The target is a DUF4240 domain-containing protein from Actinomycetes.

Target sequence: MRKRHVRSWAWEGTLDESEFWEIVEASARGGAGAGGDVSNRCGMIAAQLAERTPDQVTGFADVLAESLFRLDLRVLADTPVKGAVSRSGRPVPLSEDGFLYARCAVILAGRRAYGEVLANPSGADFSPYTSDEAAVAEELLEAAPTAFRRVTGAEWEHVEPFDCETGSNEDGWS

Starting minibinder sequence: MSLARLALRLRIFIRRIRQRRARHGGPVPLPGKRTYYRNGELLYPFYDPITKRYVLMTFAELEAYRARVRRRL

Modelled complex:
């Protein structure tokens, strides 16, 4: 039952950071366990968002974009791909897209892991997030668009106020 | 990799390209010519690259939006 008969205060439906982390972390508690199928966790996030209002779905995307933007730091991006070596035996550099996916993996690891990386980026162990297996966390980027289409029937055209693409946080790339 | 996962990765990739175009190739907000809509405030047409529609905003609303975007970058 909706209360949109007089005025709609869109900011009342905004999803705050605590609700964001509850949604992310709830996906770790379902079924097969926290270290299970990353793709399944991202699907569970989309399903939970599909039970929310369109404004809350958009709010989730905004918090995600800001969180990814804050992790966009050269010191983290300089971490090589875990478990990969080139044909010459050298570490494989993390690509721009690989870095975005690694940042998604940090988010899926939860609020505590995210906070530990941010508190000391140069001292943090970022390597667990840079593997090919961890890169499946890219699917987190589609959770809100998927939920939005389910809730509204409309295509996702929202552009978040923070750009999550690698290099967008200029201060982090001095 | 399953066909479903390949399809999902393609959707993500296409969306990222579209968003990059919206951020860098979309029209910038332009002041309206003489748009007065009551209360004596000037309203400016802002082209929203996401919805592909013009929205009428006061100058203060437009500056607040720009400041929000700039602050989060």
């Amino acid at each position: 039952m909706r209360k949109r008969h007089v005025r709609s205060w869109a900011w009342e439906g905004t999803l705050d950071e605590s609700e964001f982390w509850e949604i992310v972390e709830a996906s770790a508690r379902g079924g097969a366990g926290a270290g299970g199928d990353v793709s399944n966790r991202c699907g569970m996030i989309a399903a939970q968002l599909a039970e929310r209002t369109p404004d809350q779905v958009t709010g989730f995307a905004d918090v995600l974009a800001e969180s990814l933007f804050r992790l966009d730091l050269r010191v983290l991006a300089d971490t090589p791909v875990k478990g990969a070596v080139s044909r010459s035996g050298r570490p494989v550099p993390l690509s721009e897209d690989g870095f975005l996916y690694a940042r998604c993996a940090v988010i899926l690891a939860g609020r505590r892991a995210y906070g530990e990386v941010l508190a000391n980026p140069s001292g943090a162990d970022f390597s667990p997030y840079t593997s090919d297996e961890a890169a499946v966390a890219e699917e987190l980027l589609e959770a809100a668009p998927t939920a939005f289409r389910r809730v509204t029937g409309a295509e996702w055209e929202h552009v978040e106020p923070f750009d999550c693409e690698t290099g967008s946080n200029e201060d982090g790339w001095s | 990799m399953s066909l479903a996962r390949l399809a999902l990765r393609l959707r993500i990739f296409i969306r990222r390209i579209r968003q990059r175009r919206a951020r860098h190739g979309g029209p910038v907000p332009l002041p309206g010519k003489r748009t007065y809509y009551r209360n004596g405030e000037l309203l400016y047409p802002f082209y929203d690259p996401i919805t592909k529609r013009y929205v009428l905003m006061t100058f203060a609303e437009l500056e607040a939006y720009r400041a929000r975007v700039r602050r989060r970058l």

All structures and effects on binding described here are computed, and none has been tested by experiment.

## Positions 50 and 71

What happens when the binder takes histidine in place of Ile50, in a loop, and isoleucine in place of Arg71, in helix 2? The starting design, our first incumbent, has no reliable placement on the target, so its contacts are unknown.

The ranking hardly moves, and the incumbent stays. This variant cannot be placed reliably either.

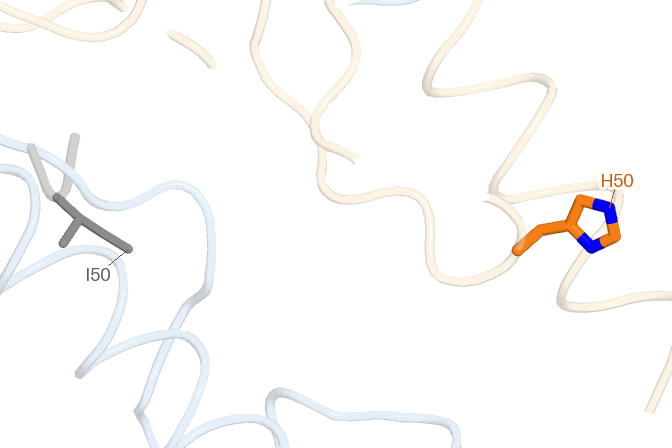
Histidine (orange) in place of Ile50 (gray), with the old binder overlaid on the new pose and no target residue (blue in other close-ups) near enough to draw. Only one of the repeated predictions is pictured each time, with dashes for its possible hydrogen bonds; only those that persist from model to model count as bonds in the text.

## Positions 16 and 71

Does the binder gain from asparagine in place of Arg16, in helix 1, together with aspartate in place of Arg71?

The pair is predicted to weaken binding and is dropped. Both edits make the binder less positive, which may suit this acidic target poorly, but no dependable pose supports that inference.

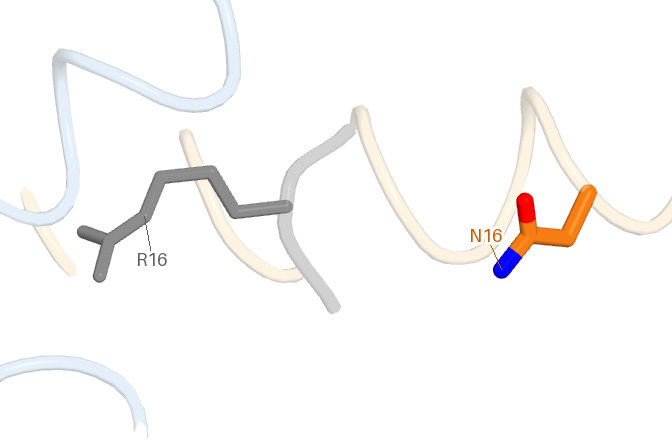
Asparagine in place of Arg16, with the old binder overlaid on the new pose and no target residue in range.

## Positions 16 and 68

What about hydrophobic side chains, with tryptophan in place of Arg16 and leucine in place of Arg68 in helix 2?

The calculation disfavors this variant, so the starting design remains. Lost positive charge is again a possible cause, though the placement is too uncertain to tell.

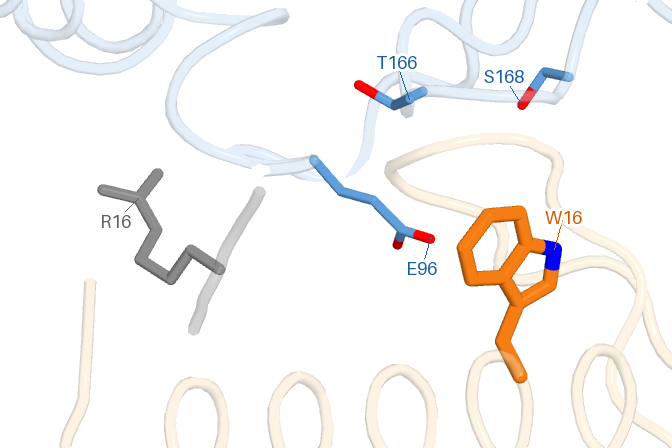
Tryptophan in place of Arg16 near the target's Glu96, Thr166 and Ser168, with the old binder overlaid on the new pose.

## Positions 12 and 18

How does helix 1 respond to methionine in place of Ile12 and glutamate in place of Arg18?

The variant ranks lower and is set aside. One edit trades a branched side chain for a flexible one and the other reverses a charge, but neither can be blamed individually, and the pose remains unresolved.

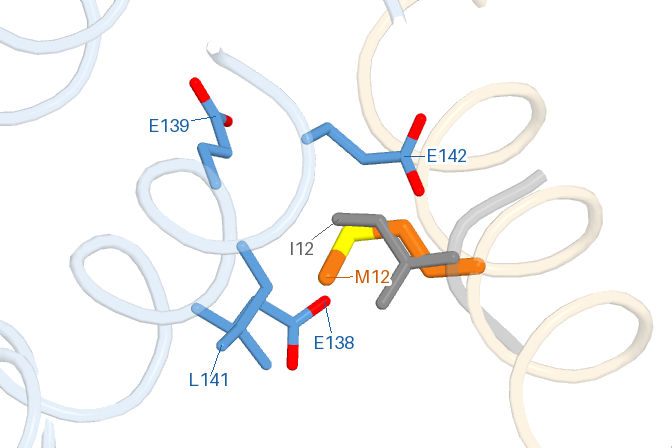
Methionine in place of Ile12, beside the target's Glu138, Glu139, Leu141 and Glu142.

## Positions 9 and 61

What follows from histidine in place of Arg9, in helix 1, and tyrosine in place of Glu61, in helix 2? Neither old residue has contacts that can be assigned.

This variant is predicted to strengthen binding and becomes the incumbent. A credible pose emerges, with His9 resting against the target's Glu138 and hydrogen bonding to it. Tyr61 makes no lasting contact, so the histidine, a compact donor for a carboxylate, seems the likelier contributor, although the edits come together.

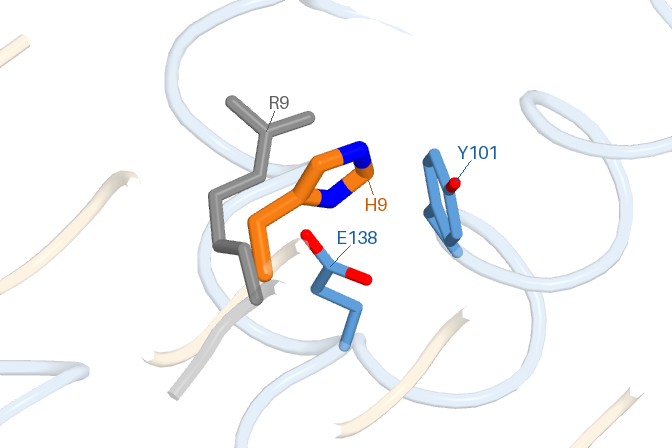
Histidine in place of Arg9, with the target's Tyr101 and Glu138.

## Positions 19 and 52

Gln19, in helix 1, hydrogen bonds to the backbone of the target's His158, while Lys52, in strand 2, grazes the target's Phe162. What do lysine in place of Gln19 and glycine in place of Lys52 do?

Predicted binding is about the same, and neither edit is kept. In a shifted pose, Lys19 lies against the target's Val159 and Glu160, forming a salt bridge with the latter, and Gly52 has no stable contact. The new bridge may simply offset the lost hydrogen bond.

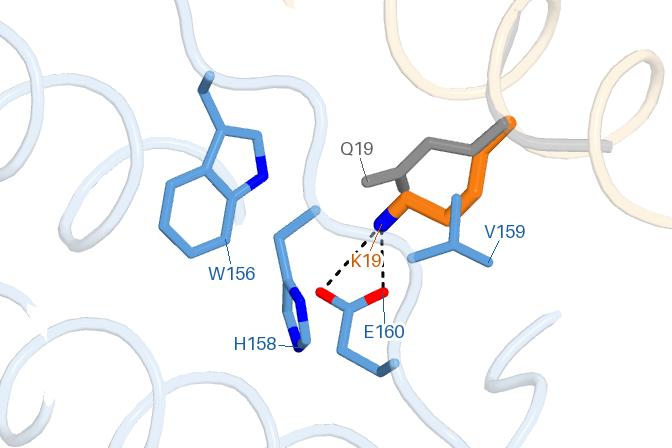
Lysine in place of Gln19, near the target's Trp156, His158, Val159 and Glu160.

## Position 11

Arg11, in helix 1, leans on the target's Glu142 and forms a salt bridge with it, but also sits near the target's positively charged Arg149. How does tyrosine in place of Arg11 fare?

It ranks about level with the incumbent, which stays. The pose moves, and Tyr11 still contacts Glu142 while hydrogen bonding to Arg149. The salt bridge is gone, however, and the binder's Arg15 now approaches Arg149, so the repulsion may merely have moved.

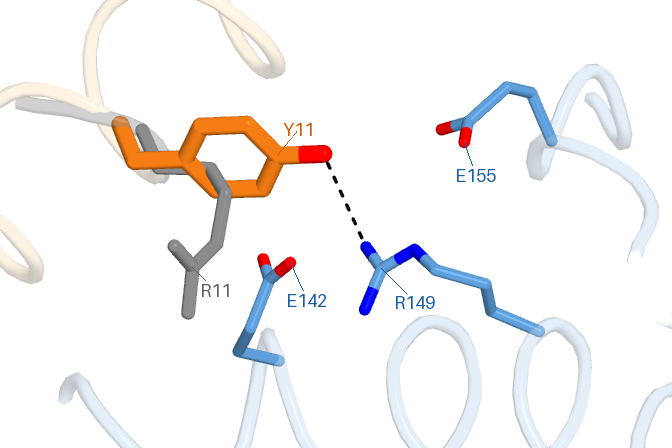
Tyrosine in place of Arg11, with the target's Glu142, Arg149 and Glu155.

## Positions 23 and 68

Arg23, in helix 1, forms salt bridges with the target's Glu160 and Asp163, hydrogen bonds to its backbone at Glu160 and Phe162, and presses against its Val159 and Asp163. Arg68 has no lasting contact. What comes of histidine in place of Arg23 and valine in place of Arg68?

Binding is predicted to weaken, and the variant is discarded. Its pose is no longer dependable, plausibly because a shorter, mostly neutral histidine cannot sustain arginine's network, though the valine may contribute.

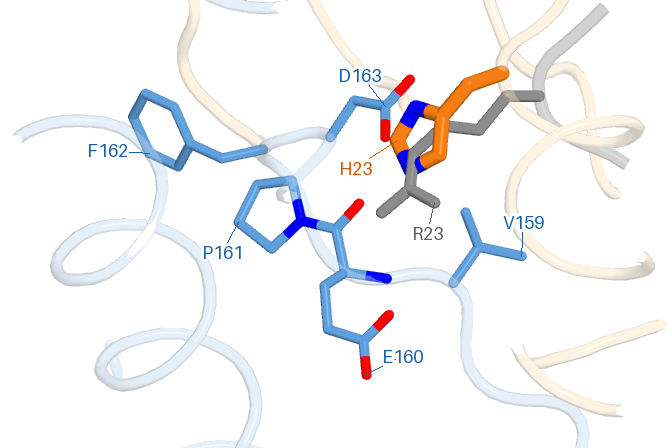
Histidine in place of Arg23, alongside the target's Val159 through Asp163.

## Position 61

Tyr61 has no persistent partner on the target. Does arginine in place of Tyr61 make a difference?

The calculation shows no real preference, so tyrosine stays. Arg61 only brushes the target's Trp9 in an altered pose, suggesting that this position contributes little directly.

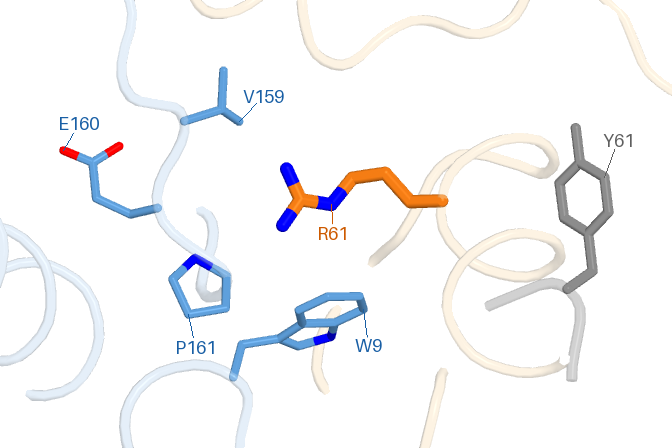
Arginine in place of Tyr61 near the target's Trp9, Val159, Glu160 and Pro161, with the old binder overlaid on the new pose.

## Leucine at position 9

His9 both touches the target's Glu138 and hydrogen bonds to it. What is the effect of leucine in place of His9?

Leucine is disfavored, and histidine is retained. The binder loses its well-defined placement, probably because a hydrocarbon side chain offers the carboxylate no hydrogen bond.

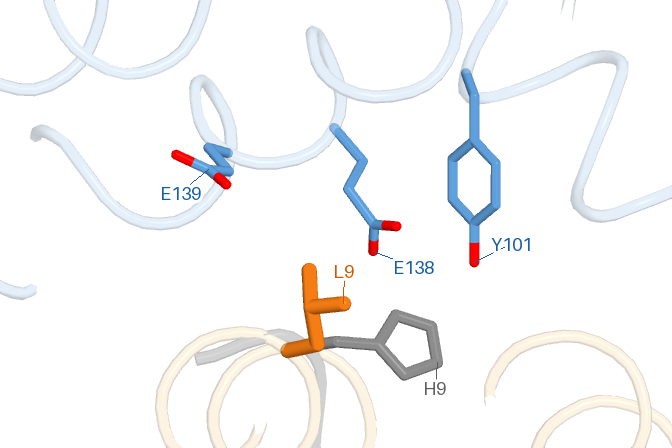
Leucine in place of His9, beside the target's Tyr101, Glu138 and Glu139.

## Arginine at position 9

The partner of His9, the target's Glu138, is negatively charged. How does arginine in place of His9 compare, restoring the original residue while Tyr61 remains?

It ranks lower and is not adopted. The pose becomes uncertain again, showing that Tyr61 alone does not reproduce the earlier gain. Arginine can also donate hydrogen bonds, so histidine's size and geometry appear to matter more here than positive charge.

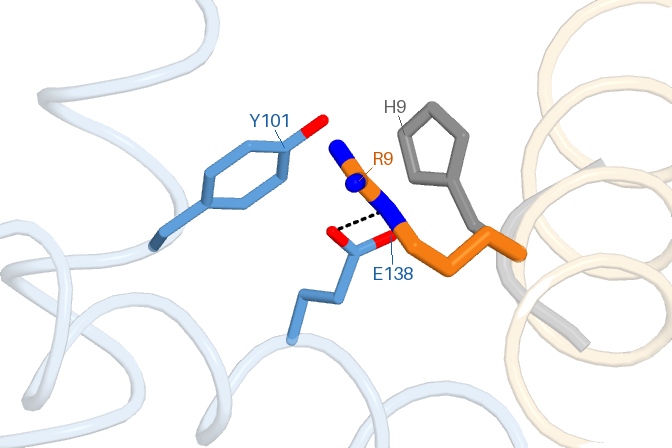
Arginine in place of His9, with the target's Tyr101 and Glu138.

## Positions 12 and 26

Ile12 nestles against the target's Glu138, Leu141 and Glu142, whereas Gly26, in a binder loop, makes no regular contact. What happens with histidine in place of Ile12 and glutamate in place of Gly26?

Predicted binding weakens sharply, and the incumbent stands. No trustworthy pose remains. A polar ring may fit badly against leucine and the carbon stems of the glutamates, though replacing a flexible glycine could also disturb the loop.

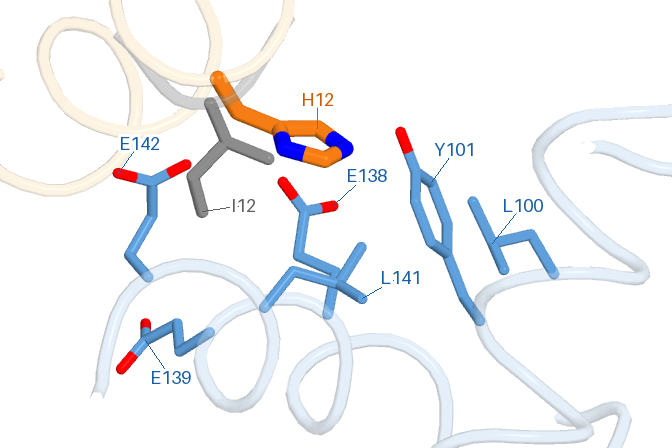
Histidine in place of Ile12, among target residues including Glu138, Leu141 and Glu142.

## Positions 13 and 50

Phe13, in helix 1, just reaches the target's Asp97, and Ile50 has no settled contact. Do tyrosine in place of Phe13 and valine in place of Ile50 change the ranking?

The variant ranks higher, and both edits carry forward. Tyr13 still only skims Asp97, and Val50 finds no partner, so their own contacts do not explain the gain. The pose does shift, separating the binder's Arg11 from the target's Arg149, which may ease repulsion.

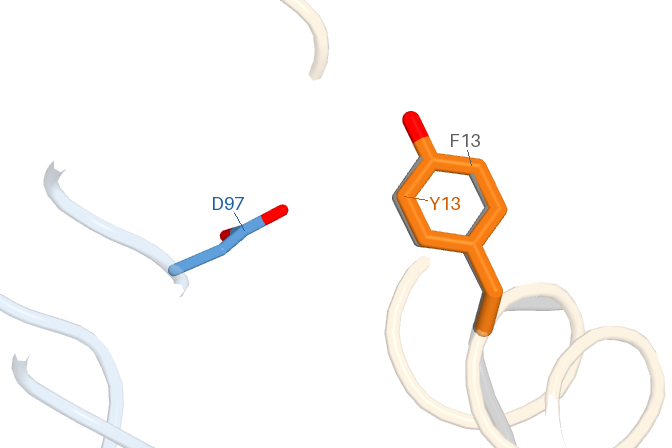
Tyrosine in place of Phe13, near the target's Asp97.

## Position 7

Ala7 lies in helix 1 without any sustained contact with the target. What does glutamate in place of Ala7 do?

This edit is strongly favored by the calculation and gives the new incumbent. Glu7 does not engage the target either, but the pose adjusts: the binder's Arg20 gains a salt bridge with the target's Asp163, and the binder's Pro31 settles against the target's Glu165 and Thr166. The benefit seems indirect, perhaps arising because a negative charge steadies the arginine-rich helix.

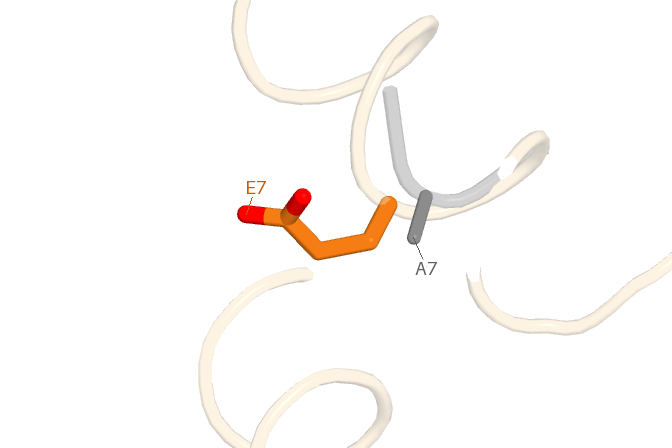
Glutamate in place of Ala7, with no target residue close enough to show.

## Tyrosine at position 9

In this incumbent, His9 still hydrogen bonds to the target's Glu138. How does another polar ring perform, with tyrosine in place of His9?

The variant ranks far lower, so histidine stays. Tyr9 touches Glu138 without the hydrogen bond, and the binder's Ile12 loses contact with the target's Leu141. The larger ring may prevent the helix from seating closely, a cost apparently not repaid by a new salt bridge between the binder's Lys33 and the target's Asp97.

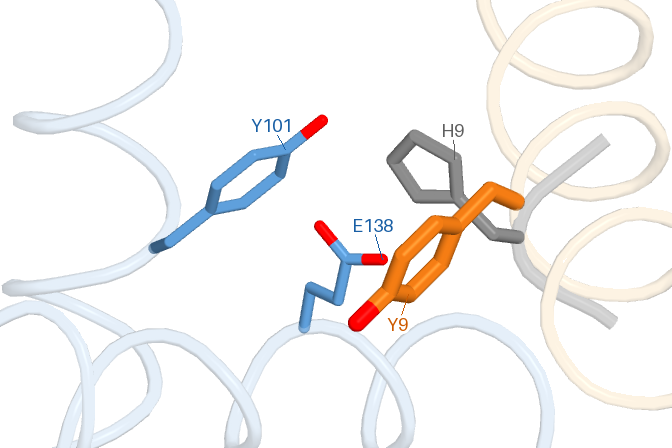
Tyrosine in place of His9, beside the target's Tyr101 and Glu138.

## Positions 15 and 19

In helix 1, Arg15 forms a salt bridge with the target's Glu142 and lies against its Pro145 and Trp156. Gln19 hydrogen bonds to the target's Glu160 and His158 backbone. What results from tryptophan in place of Arg15 and histidine in place of Gln19?

The pair is predicted to weaken binding greatly and is rejected. The binder can no longer be placed with confidence. Rigid rings probably cannot reproduce the polar contacts of these flexible side chains, although each edit's share is unknown.

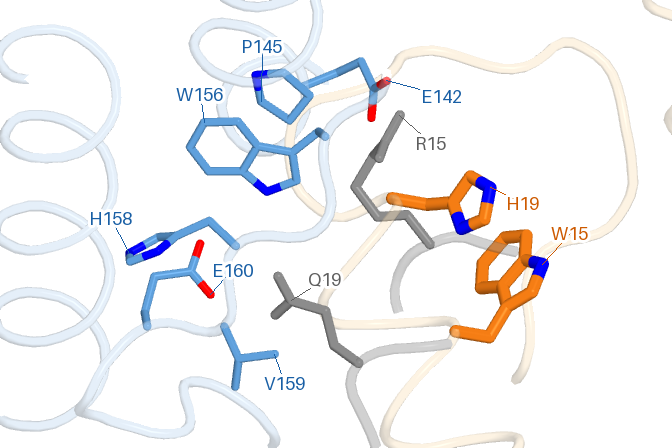
Tryptophan in place of Arg15 and histidine in place of Gln19, overlaid on the earlier pose near target residues including Glu142, Trp156, His158 and Glu160.

## Position 30

Leu30, in a binder loop, makes glancing contact with the target's Glu165. Does arginine in place of Leu30 alter predicted binding?

There is essentially no change, and leucine stays. Arg30 forms salt bridges with the target's Glu96 and Asp97, while the binder's Pro31 exchanges the target's Thr166 for Gly167. The bridges may barely repay the cost of drawing charged groups away from water.

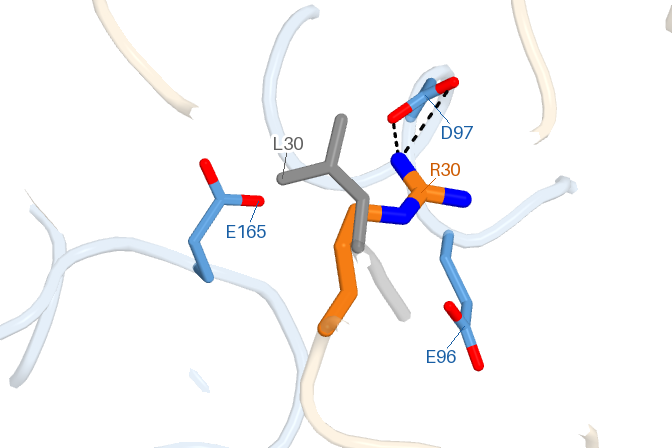
Arginine in place of Leu30, with the target's Glu96, Asp97 and Glu165.

## Position 31

Pro31, in the same loop, rests on the target's Glu165 and Thr166. Where does arginine in place of Pro31 rank?

It roughly ties with the incumbent and is not carried forward. Arg31 contacts the target's Gly167 and Ser168, hydrogen bonds to the Gly167 backbone and forms a salt bridge with the target's Glu170. These gains may be balanced by losing proline's packing and rigidity.

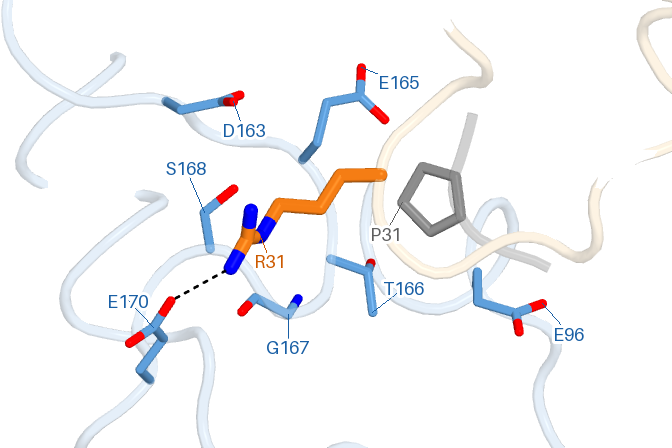
Arginine in place of Pro31, near target residues including Glu165, Thr166, Gly167, Ser168 and Glu170.

## What the predictions favor

The best design ranks far above the start. It carries glutamate in place of Ala7, histidine in place of Arg9, tyrosine in place of Phe13, valine in place of Ile50 and tyrosine in place of Glu61.

Its sequence is: MSLARLELHLRIYIRRIRQRRARHGGPVPLPGKRTYYRNGELLYPFYDPVTKRYVLMTFAYLEAYRARVRRRL

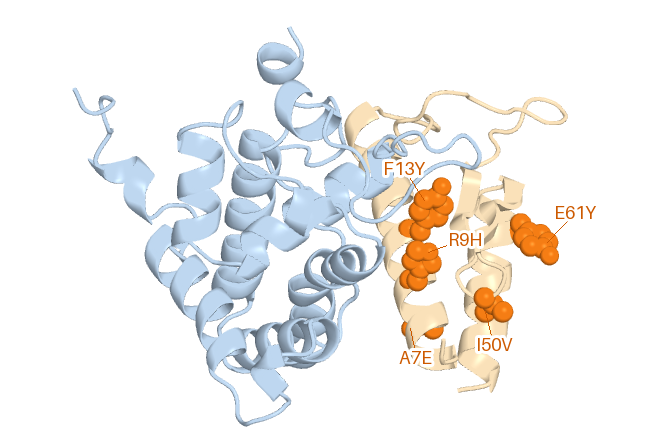
The whole final complex, with the target pale blue, the binder pale orange and side chains that differ from the start as orange spheres.

The predictions favor a binder that lays an arginine-rich helix across the target's acidic surface. In the confidently modeled final interface, the binder's Leu8 and Ile12 supply hydrophobic packing within the target's Glu138 to Glu142 stretch. Binder position 9 favors histidine, hydrogen bonded to the target's Glu138, over leucine, arginine or tyrosine.

Long charged or polar side chains carry most of the remaining interface. The binder's Arg11 and Arg15 pair with the target's Glu142, and its Arg20 and Arg23 with the target's Asp163. The binder's Arg16 bridges the target's Asp97 and Glu165, touches its Leu100 and hydrogen bonds to its Tyr101. The binder's Gln19 and Arg23 also bond to the target's loop backbone, while Pro31 adds packing from the binder's own loop. Tyrosine is tolerated at position 11, as lysine appears to be at 19.

The calculations discourage replacing Ile12, Arg15, Arg16 or Arg23, though each is tested only in paired edits, and they give no clear reward for extra salt bridges from positions 30 and 31. They favor keeping the helix's contacts intact, with a compact histidine at position 9 and a glutamate outside the interface at position 7.